Biochemist: Which surface of the target does this binder cover?

Structural biologist: The target is a vertebrate cytochrome c oxidase subunit. The binder, a helical miniprotein of 86 residues, covers its N-terminal helix, a loop leading into the next helix, and a neighbouring patch rich in tryptophan.

Biochemist: Here is the target sequence: MAEDIKAKLENYRTAPFDARFPNQNQTRNCWSNYLDYHRCQKALDAKGVDNTPCDWYKRVYKSLCPMSWIEKWDDQREAGTFPGKI

And here is the starting binder: SVYEAVIEVLLELARAGDLRKINLLSQLAVHEFADVDPRAMLRELDRMRREAFRRARSFSSSDHRLITRFFNPIKDEFEFEARLNQ

This is the structural model for those sequences.
């Protein structure tokens, strides 16, 4: 158990993680980029233009957000129960 | 239990004064516990904090500060997540 945690700790990589900004506010950063990705997609899709500029937000939130939160939020968006304004 | 294992690693790191690894452990814990209901997780974090300080009764004030630095960001993250799921 503790050896498993130590092993995960030694291998833990948060490549976009900036040590000057500790893990405080990572959920808010994660959330902001999740929203921005989907808002960007909606706006560019409505204009009928290429939405690939939005992909930066996706790369950021995939790096910051726990996978289970992303899966839950994706499910909520599909179900119409997502709490964020997009 | 995974919660006990995290406390064991935390106390070891606090004794070592290893702020960098404590910050990483705090981030790892958010990802490890992300699939737990946020309100249940907040209750479990309170139990973990009480147990950690009980075990650290003889630790220095600076060690106690490191233990607090571990828990506060995790609590903040799950409080944010709990509000989203209202």
């Amino acid at each position: 158990m503790a050896e498993d945690i130590k092993a995960k700790l030694e291998n833990y990589r948060t490549a976009p993680f900036d040590a000057r900004f500790p893990n405080q506010n990572q959920t808010r950063n994660c959330w902001s980029n999740y929203l921005d990705y989907h808002r960007c997609q909606k706006a560019l899709d409505a204009k009928g233009v290429d939405n690939t500029p939005c992909d930066w937000y996706k790369r950021v939130y995939k790096s910051l957000c726990p996978m289970s939160w992303i899966e839950k939020w994706d499910d909520q968006r599909e179900a119409g129960t997502f709490p964020g304004k997009i | 239990s995974v919660y006990e294992a995290v406390i064991e690693v935390l106390l070891e790191l606090a004794r070592a004064g290893d702020l960098r690894k404590i910050n990483l452990l705090s981030q790892l814990a958010v990802h490890e516990f992300a699939d737990v209901d946020p309100r249940a997780m907040l209750r479990e974090l309170d139990r973990m904090r009480r147990e950690a300080f009980r075990r650290a009764r003889s630790f220095s004030s600076s060690d106690h500060r490191l233990i607090t630095r571990f828990f506060n960001p995790i609590k903040d993250e799950f409080e944010f997540e709990a509000r989203l799921n209202q």

What kind of evidence do we have?

Structural biologist: Every structure and every shift in binding is a computational prediction, with no measurement to confirm it.

Biochemist: The first step changes the binder by K21→R + Q27→D + E77→S. How does it fare?

Structural biologist: It ranks far higher and becomes the current lead. On binder helix 2, R21 keeps the salt bridge to target E10, and D27 still lies against target Y12. On helix 4, serine gives up glutamate's hydrogen bonds to the backbone of target Q26 and T27, but bonds to target N25 and T27. A small hydroxyl may fit this polar stretch better, though no substitution is tested alone.

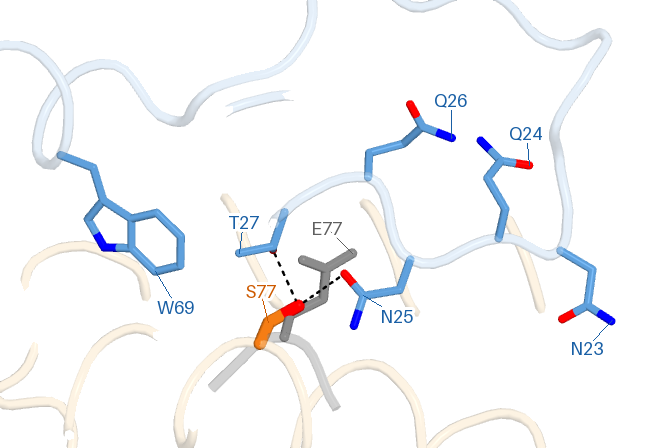
E77→S near target N25, Q26 and T27, with the old side chain gray, the new one orange and target residues blue. Throughout, dashed lines are the polar contacts of just the one model drawn; the text goes by what most predictions agree on, which may be fewer bonds.

Biochemist: What about R43→V + P73→Y?

Structural biologist: The pair is predicted to be beneficial and is carried forward. Binder position 43, on helix 3, has no lasting target contact either way. On helix 4, proline only grazes target N25, whereas tyrosine rests against target Q24 and N25, hydrogen-bonds to the backbone of Q24 and Q26, and adds a backbone bond with N25. Removing proline frees a backbone NH, which may contribute.

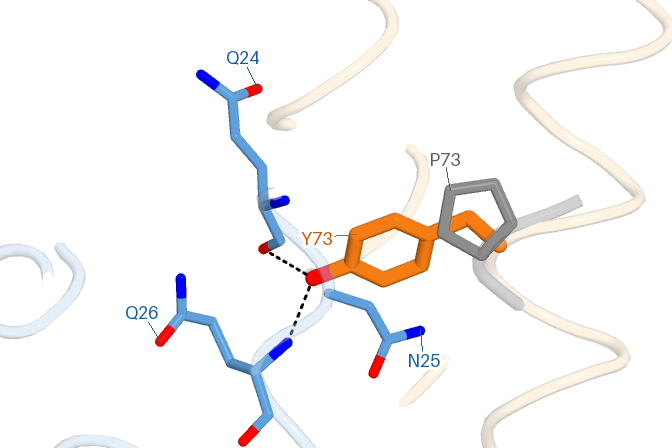
P73→Y beside target Q24, N25 and Q26.

Biochemist: And R21→K + Y73→R + N85→D?

Structural biologist: That is predicted to be neutral, so the current lead stays. Lysine preserves the salt bridge to target E10. Arginine keeps the backbone bond with target N25 but loses tyrosine's bonds to Q24 and Q26, while binder D85 trades a hydrogen bond to target Q76 for a salt bridge with target K72. Gains and losses may cancel.

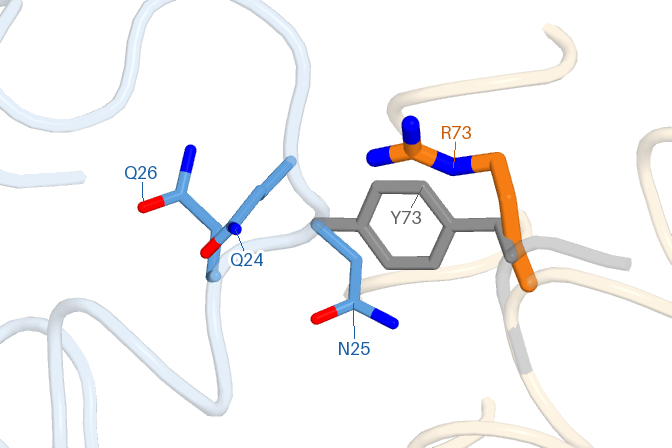
Y73→R with target Q24, N25 and Q26.

Biochemist: How does V2→L + L24→A + D27→F + F80→Y compare?

Structural biologist: It ranks lower. Binder F27 reaches target T14 and L64 but forfeits aspartate's hydrogen bonds to target Y12, and binder L28 loses its contact with that ring too. Binder A24 and Y80 keep their predecessors' partners, and L2 settles against target I5. A poorer fit around target Y12 is plausible, but four simultaneous substitutions obscure the cause.

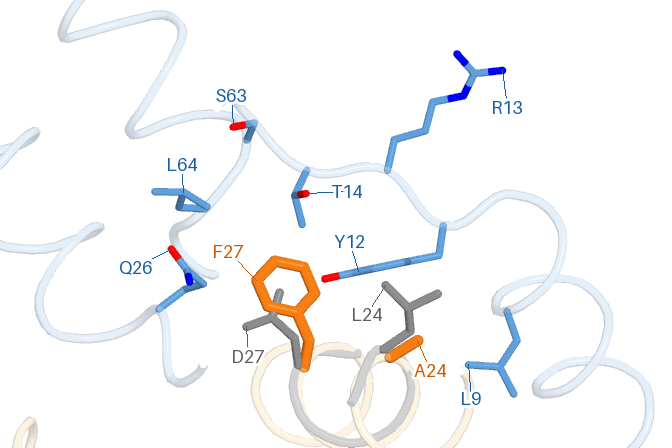
D27→F + L24→A among target Y12, T14, Q26 and L64.

Biochemist: What happens with D27→A + D35→P + F80→S?

Structural biologist: This is expected to be a much weaker binder. Binder F80, on helix 4, lies across target T27, R28 and W31. Serine hydrogen-bonds to target N25 and R28 but no longer reaches W31. Alanine drops the hydrogen bonds to target Y12, and binder H31 loses its own to target Y12 and L64. The loop proline, like the aspartate, merely brushes target S68. New polar contacts apparently cannot repay these losses.

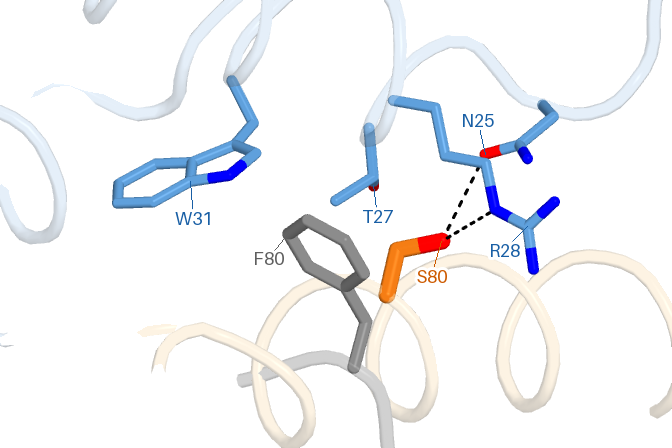
F80→S with target N25, T27, R28 and W31.

Biochemist: Then N23→D + F80→Q?

Structural biologist: The prediction is deleterious. On helix 2, aspartate loses asparagine's hydrogen bond to target Q24. Glutamine hardly engages the three residues that phenylalanine covers, and binder L84 comes away from target W73. That patch seems to favor a broad nonpolar ring.

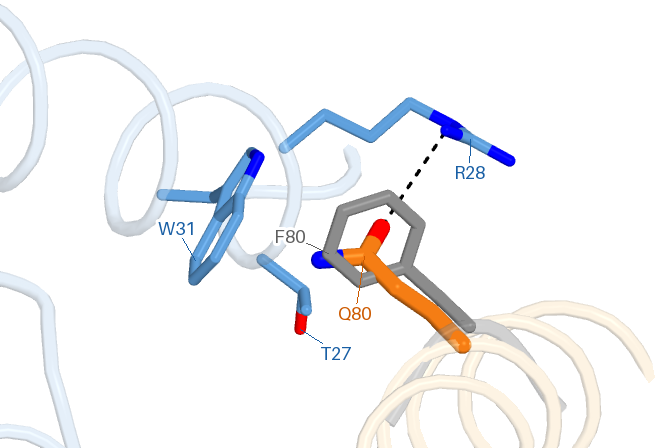
F80→Q facing target T27, R28 and W31.

Biochemist: What does D27→Q + Y73→D do?

Structural biologist: It ranks about level with the current lead, which stays. Glutamine touches target Y12 without hydrogen-bonding to it, and binder D73 retains only the backbone bond with target N25. The lost contacts cost surprisingly little, suggesting that the backbone at binder position 73 matters more than its ring.

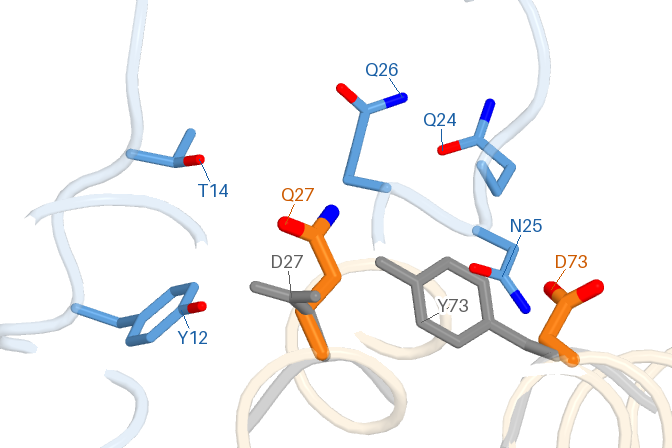
D27→Q + Y73→D near target Y12, Q24, N25 and Q26.

Biochemist: And L24→M + D76→N?

Structural biologist: No real change is predicted, and neither is kept. On helix 2, methionine adds contact with target L9 to the existing one with Y12. On helix 4, uncharged asparagine loses the salt bridge to target R28. The extra packing might offset the missing charge pair.

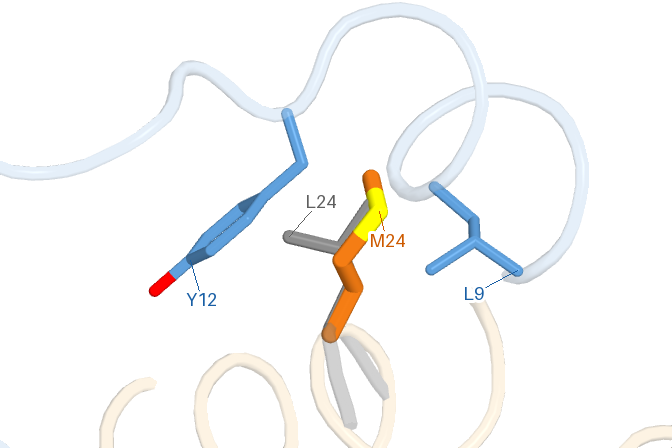
L24→M beside target L9 and Y12.

Biochemist: Where does R21→Q + S77→Q land?

Structural biologist: It ranks far lower. Binder Q21 still touches target L9 but cannot form the salt bridge to E10. Binder Q77 bonds to target T27 but not N25, and binder Y73 also loses its backbone bond with N25. Both the missing charge and a longer side chain disturbing the loop contacts could be responsible.

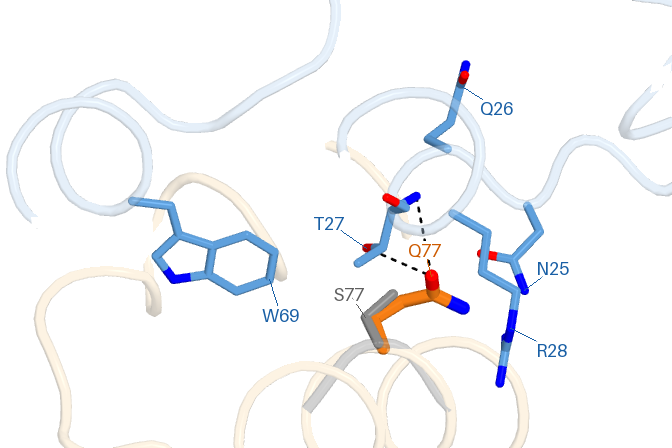
S77→Q with target N25, Q26, T27 and R28.

Biochemist: How about N23→D + E81→M?

Structural biologist: This is expected to be a stronger binder, and it becomes the current lead. On helix 4, methionine stays against target W69 and W73, giving up glutamate's salt bridge to target K72 and hydrogen bond to W73. Binder D23 again loses the bond to target Q24. The likeliest reading is that two tryptophans suit a flexible nonpolar neighbour better than a carboxylate, which is costly to strip of water.

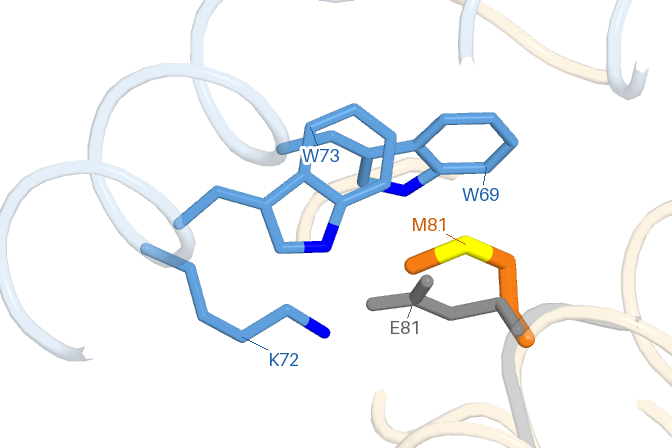
E81→M among target W69, K72 and W73.

Biochemist: What comes of E8→F + E32→D?

Structural biologist: The step is predicted to be neutral and is not adopted. On helix 1, phenylalanine touches target A2 just as glutamate does. On helix 2, the shorter aspartate loses packing against target K8 but holds the salt bridge, which may be what counts there.

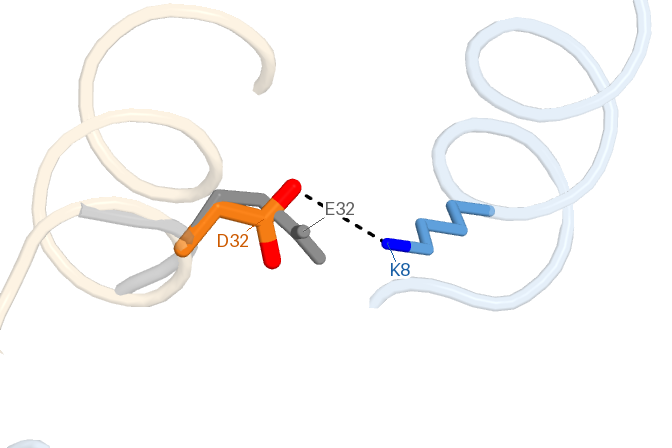
E32→D next to target K8.

Biochemist: And D27→Q + Y73→D + M81→I?

Structural biologist: The ranking hardly moves, so the current lead stands. Glutamine exchanges a hydrogen bond to target Y12 for one to the backbone of target Q26, and aspartate again keeps just the backbone bond with target N25. Isoleucine covers target W69 and W73 and adds T27, so another aliphatic residue seems acceptable there.

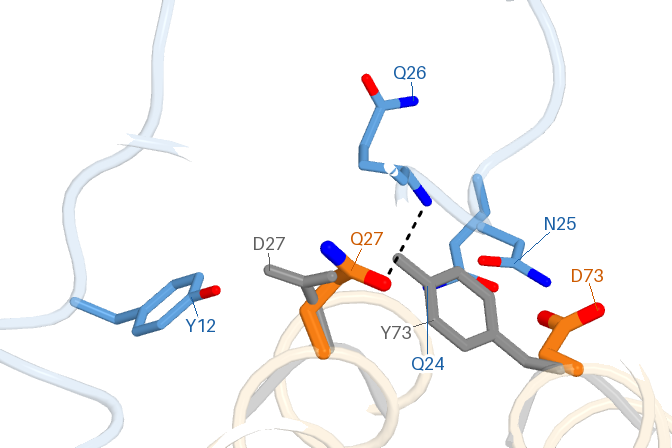
D27→Q + Y73→D with target Y12, Q24, N25 and Q26.

Biochemist: What is the verdict on F80→L + M81→Y?

Structural biologist: Together they are predicted to be deleterious. Leucine holds target T27 and R28 but misses W31, while tyrosine meets the same tryptophans as methionine. The cause could be the lost aromatic contact, the rigid bulk at binder position 81, or both.

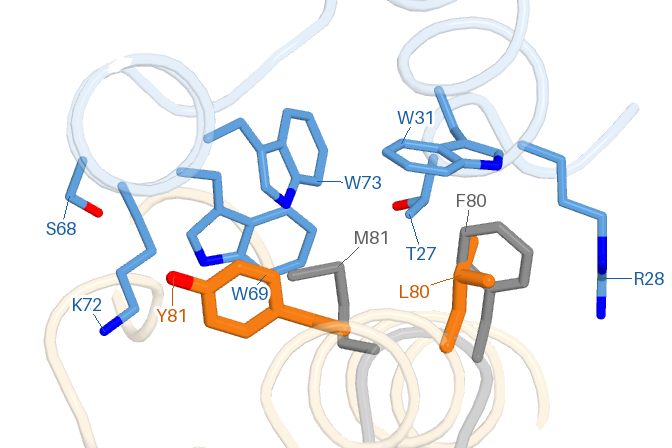
F80→L + M81→Y against target T27, R28, W31, W69 and W73.

Biochemist: How does Y3→P + V6→Y + D35→A + N85→D do?

Structural biologist: It ranks higher, and all four pass into the current lead. At the end of helix 4, D85 turns a glancing contact with target K72 into a salt bridge. In the binder's loop, A35 gains a backbone hydrogen bond with target S68. On helix 1, Y6 rests on target I5 as valine does, and position 3 makes no persistent contact. The two new polar links may explain the gain, though neither is isolated.

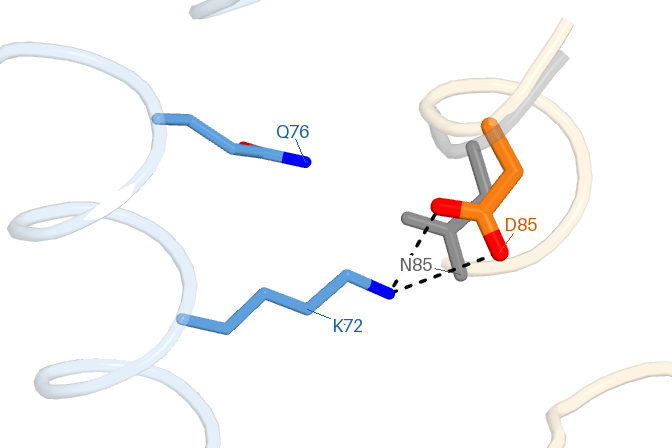
N85→D near target K72 and Q76.

Biochemist: What about Y73→H + S77→T + M81→F?

Structural biologist: Much weaker binding is expected. Histidine loses all of tyrosine's steady contacts, including the backbone bond with target N25, and threonine loses serine's bond to N25. Phenylalanine keeps target W69 and W73 and adds T27, yet binder A35, D76 and L84 lose their links to target S68, R28 and W73, respectively. Added bulk may be shifting helix 4 out of place.

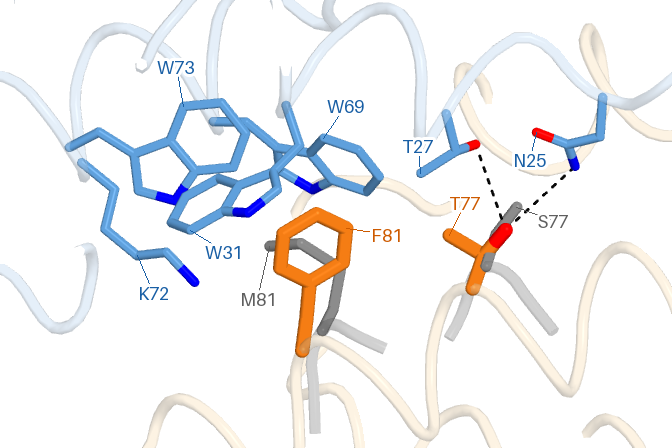
M81→F + S77→T among target N25, T27, W69 and W73.

Biochemist: And Y73→L + F80→Y + D85→E?

Structural biologist: That combination ranks lower. Leucine keeps the backbone bond with target N25 but not the bond to Q24. Tyrosine retains phenylalanine's partners, and glutamate still pairs with target K72. However, binder L84 parts from target W73 and P83, and binder S77 no longer nestles against target T27. Even conservative substitutions may unsettle their neighbours.

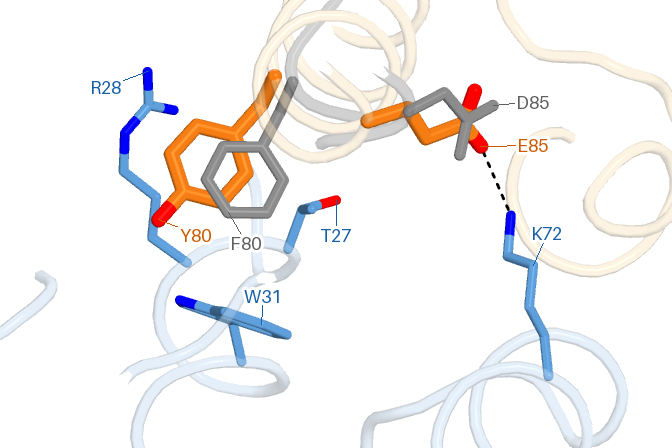
F80→Y + D85→E with target T27, R28, W31 and K72.

Biochemist: What follows from S1→T + E12→K + D27→L + L28→P?

Structural biologist: It is predicted to be strongly deleterious. On helix 1, K12 replaces a salt bridge with a like charge beside target K6, and binder R21 loses its bridge to target E10. Leucine cannot make aspartate's hydrogen bond to target Y12, while proline loses contact with target K8 and may distort helix 2. Threonine gives up only a faint touch on target M1. Repulsion and helix strain are the likely causes.

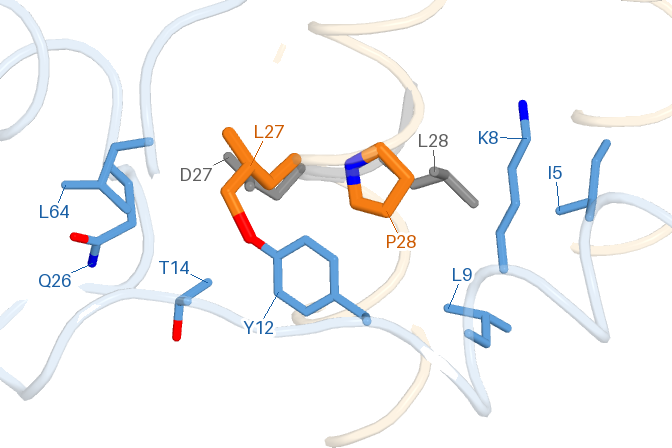
D27→L + L28→P near target K8, L9 and Y12.

Biochemist: Which design is best overall?

Structural biologist: The one carrying Y3→P + V6→Y + K21→R + N23→D + Q27→D + D35→A + R43→V + P73→Y + E77→S + E81→M + N85→D. It ranks far higher than the start, and its interface is predicted with confidence.

Its sequence is: SVPEAYIEVLLELARAGDLRRIDLLSDLAVHEFAAVDPRAMLVELDRMRREAFRRARSFSSSDHRLITRFFNYIKDSFEFMARLDQ

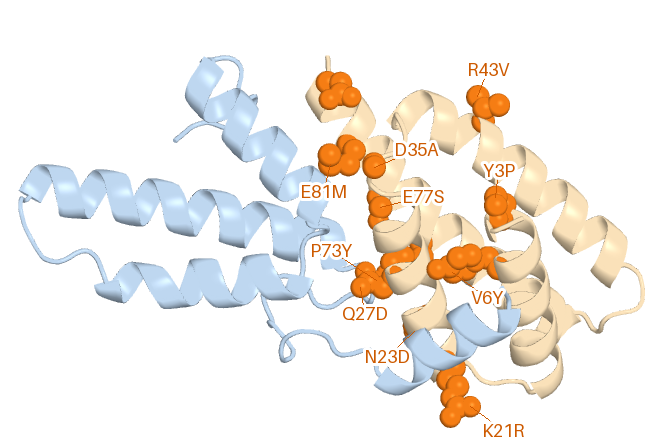
The whole final complex, with the target pale blue, the binder pale orange and side chains that differ from the start as orange spheres.

Biochemist: So what does this target want from a binder?

Structural biologist: Substitutions always come in groups here, so each preference is an inference. On binder helix 4, the predictions favor a nonpolar cluster against target W31, W69 and W73: phenylalanine at 80, methionine or isoleucine at 81, and leucine at 84. Around it, they favor a small serine at 77, a residue at 73 that keeps the backbone bond with target N25, and aspartate at 85 facing target K72.

Along the target's N-terminal helix, they favor complementary charges, with binder E12 opposite K6, an acid at binder 32 opposite K8, and a base at binder 21 opposite E10. Nearby, aspartate or glutamate at binder 27 suits target Y12.

The designs predicted to bind more weakly show what to avoid in the binder: replacing F80, enlarging 77, an aromatic ring at 81, a nonpolar residue at 27, removing or reversing the charges at 21 or 12, and proline within helix 2.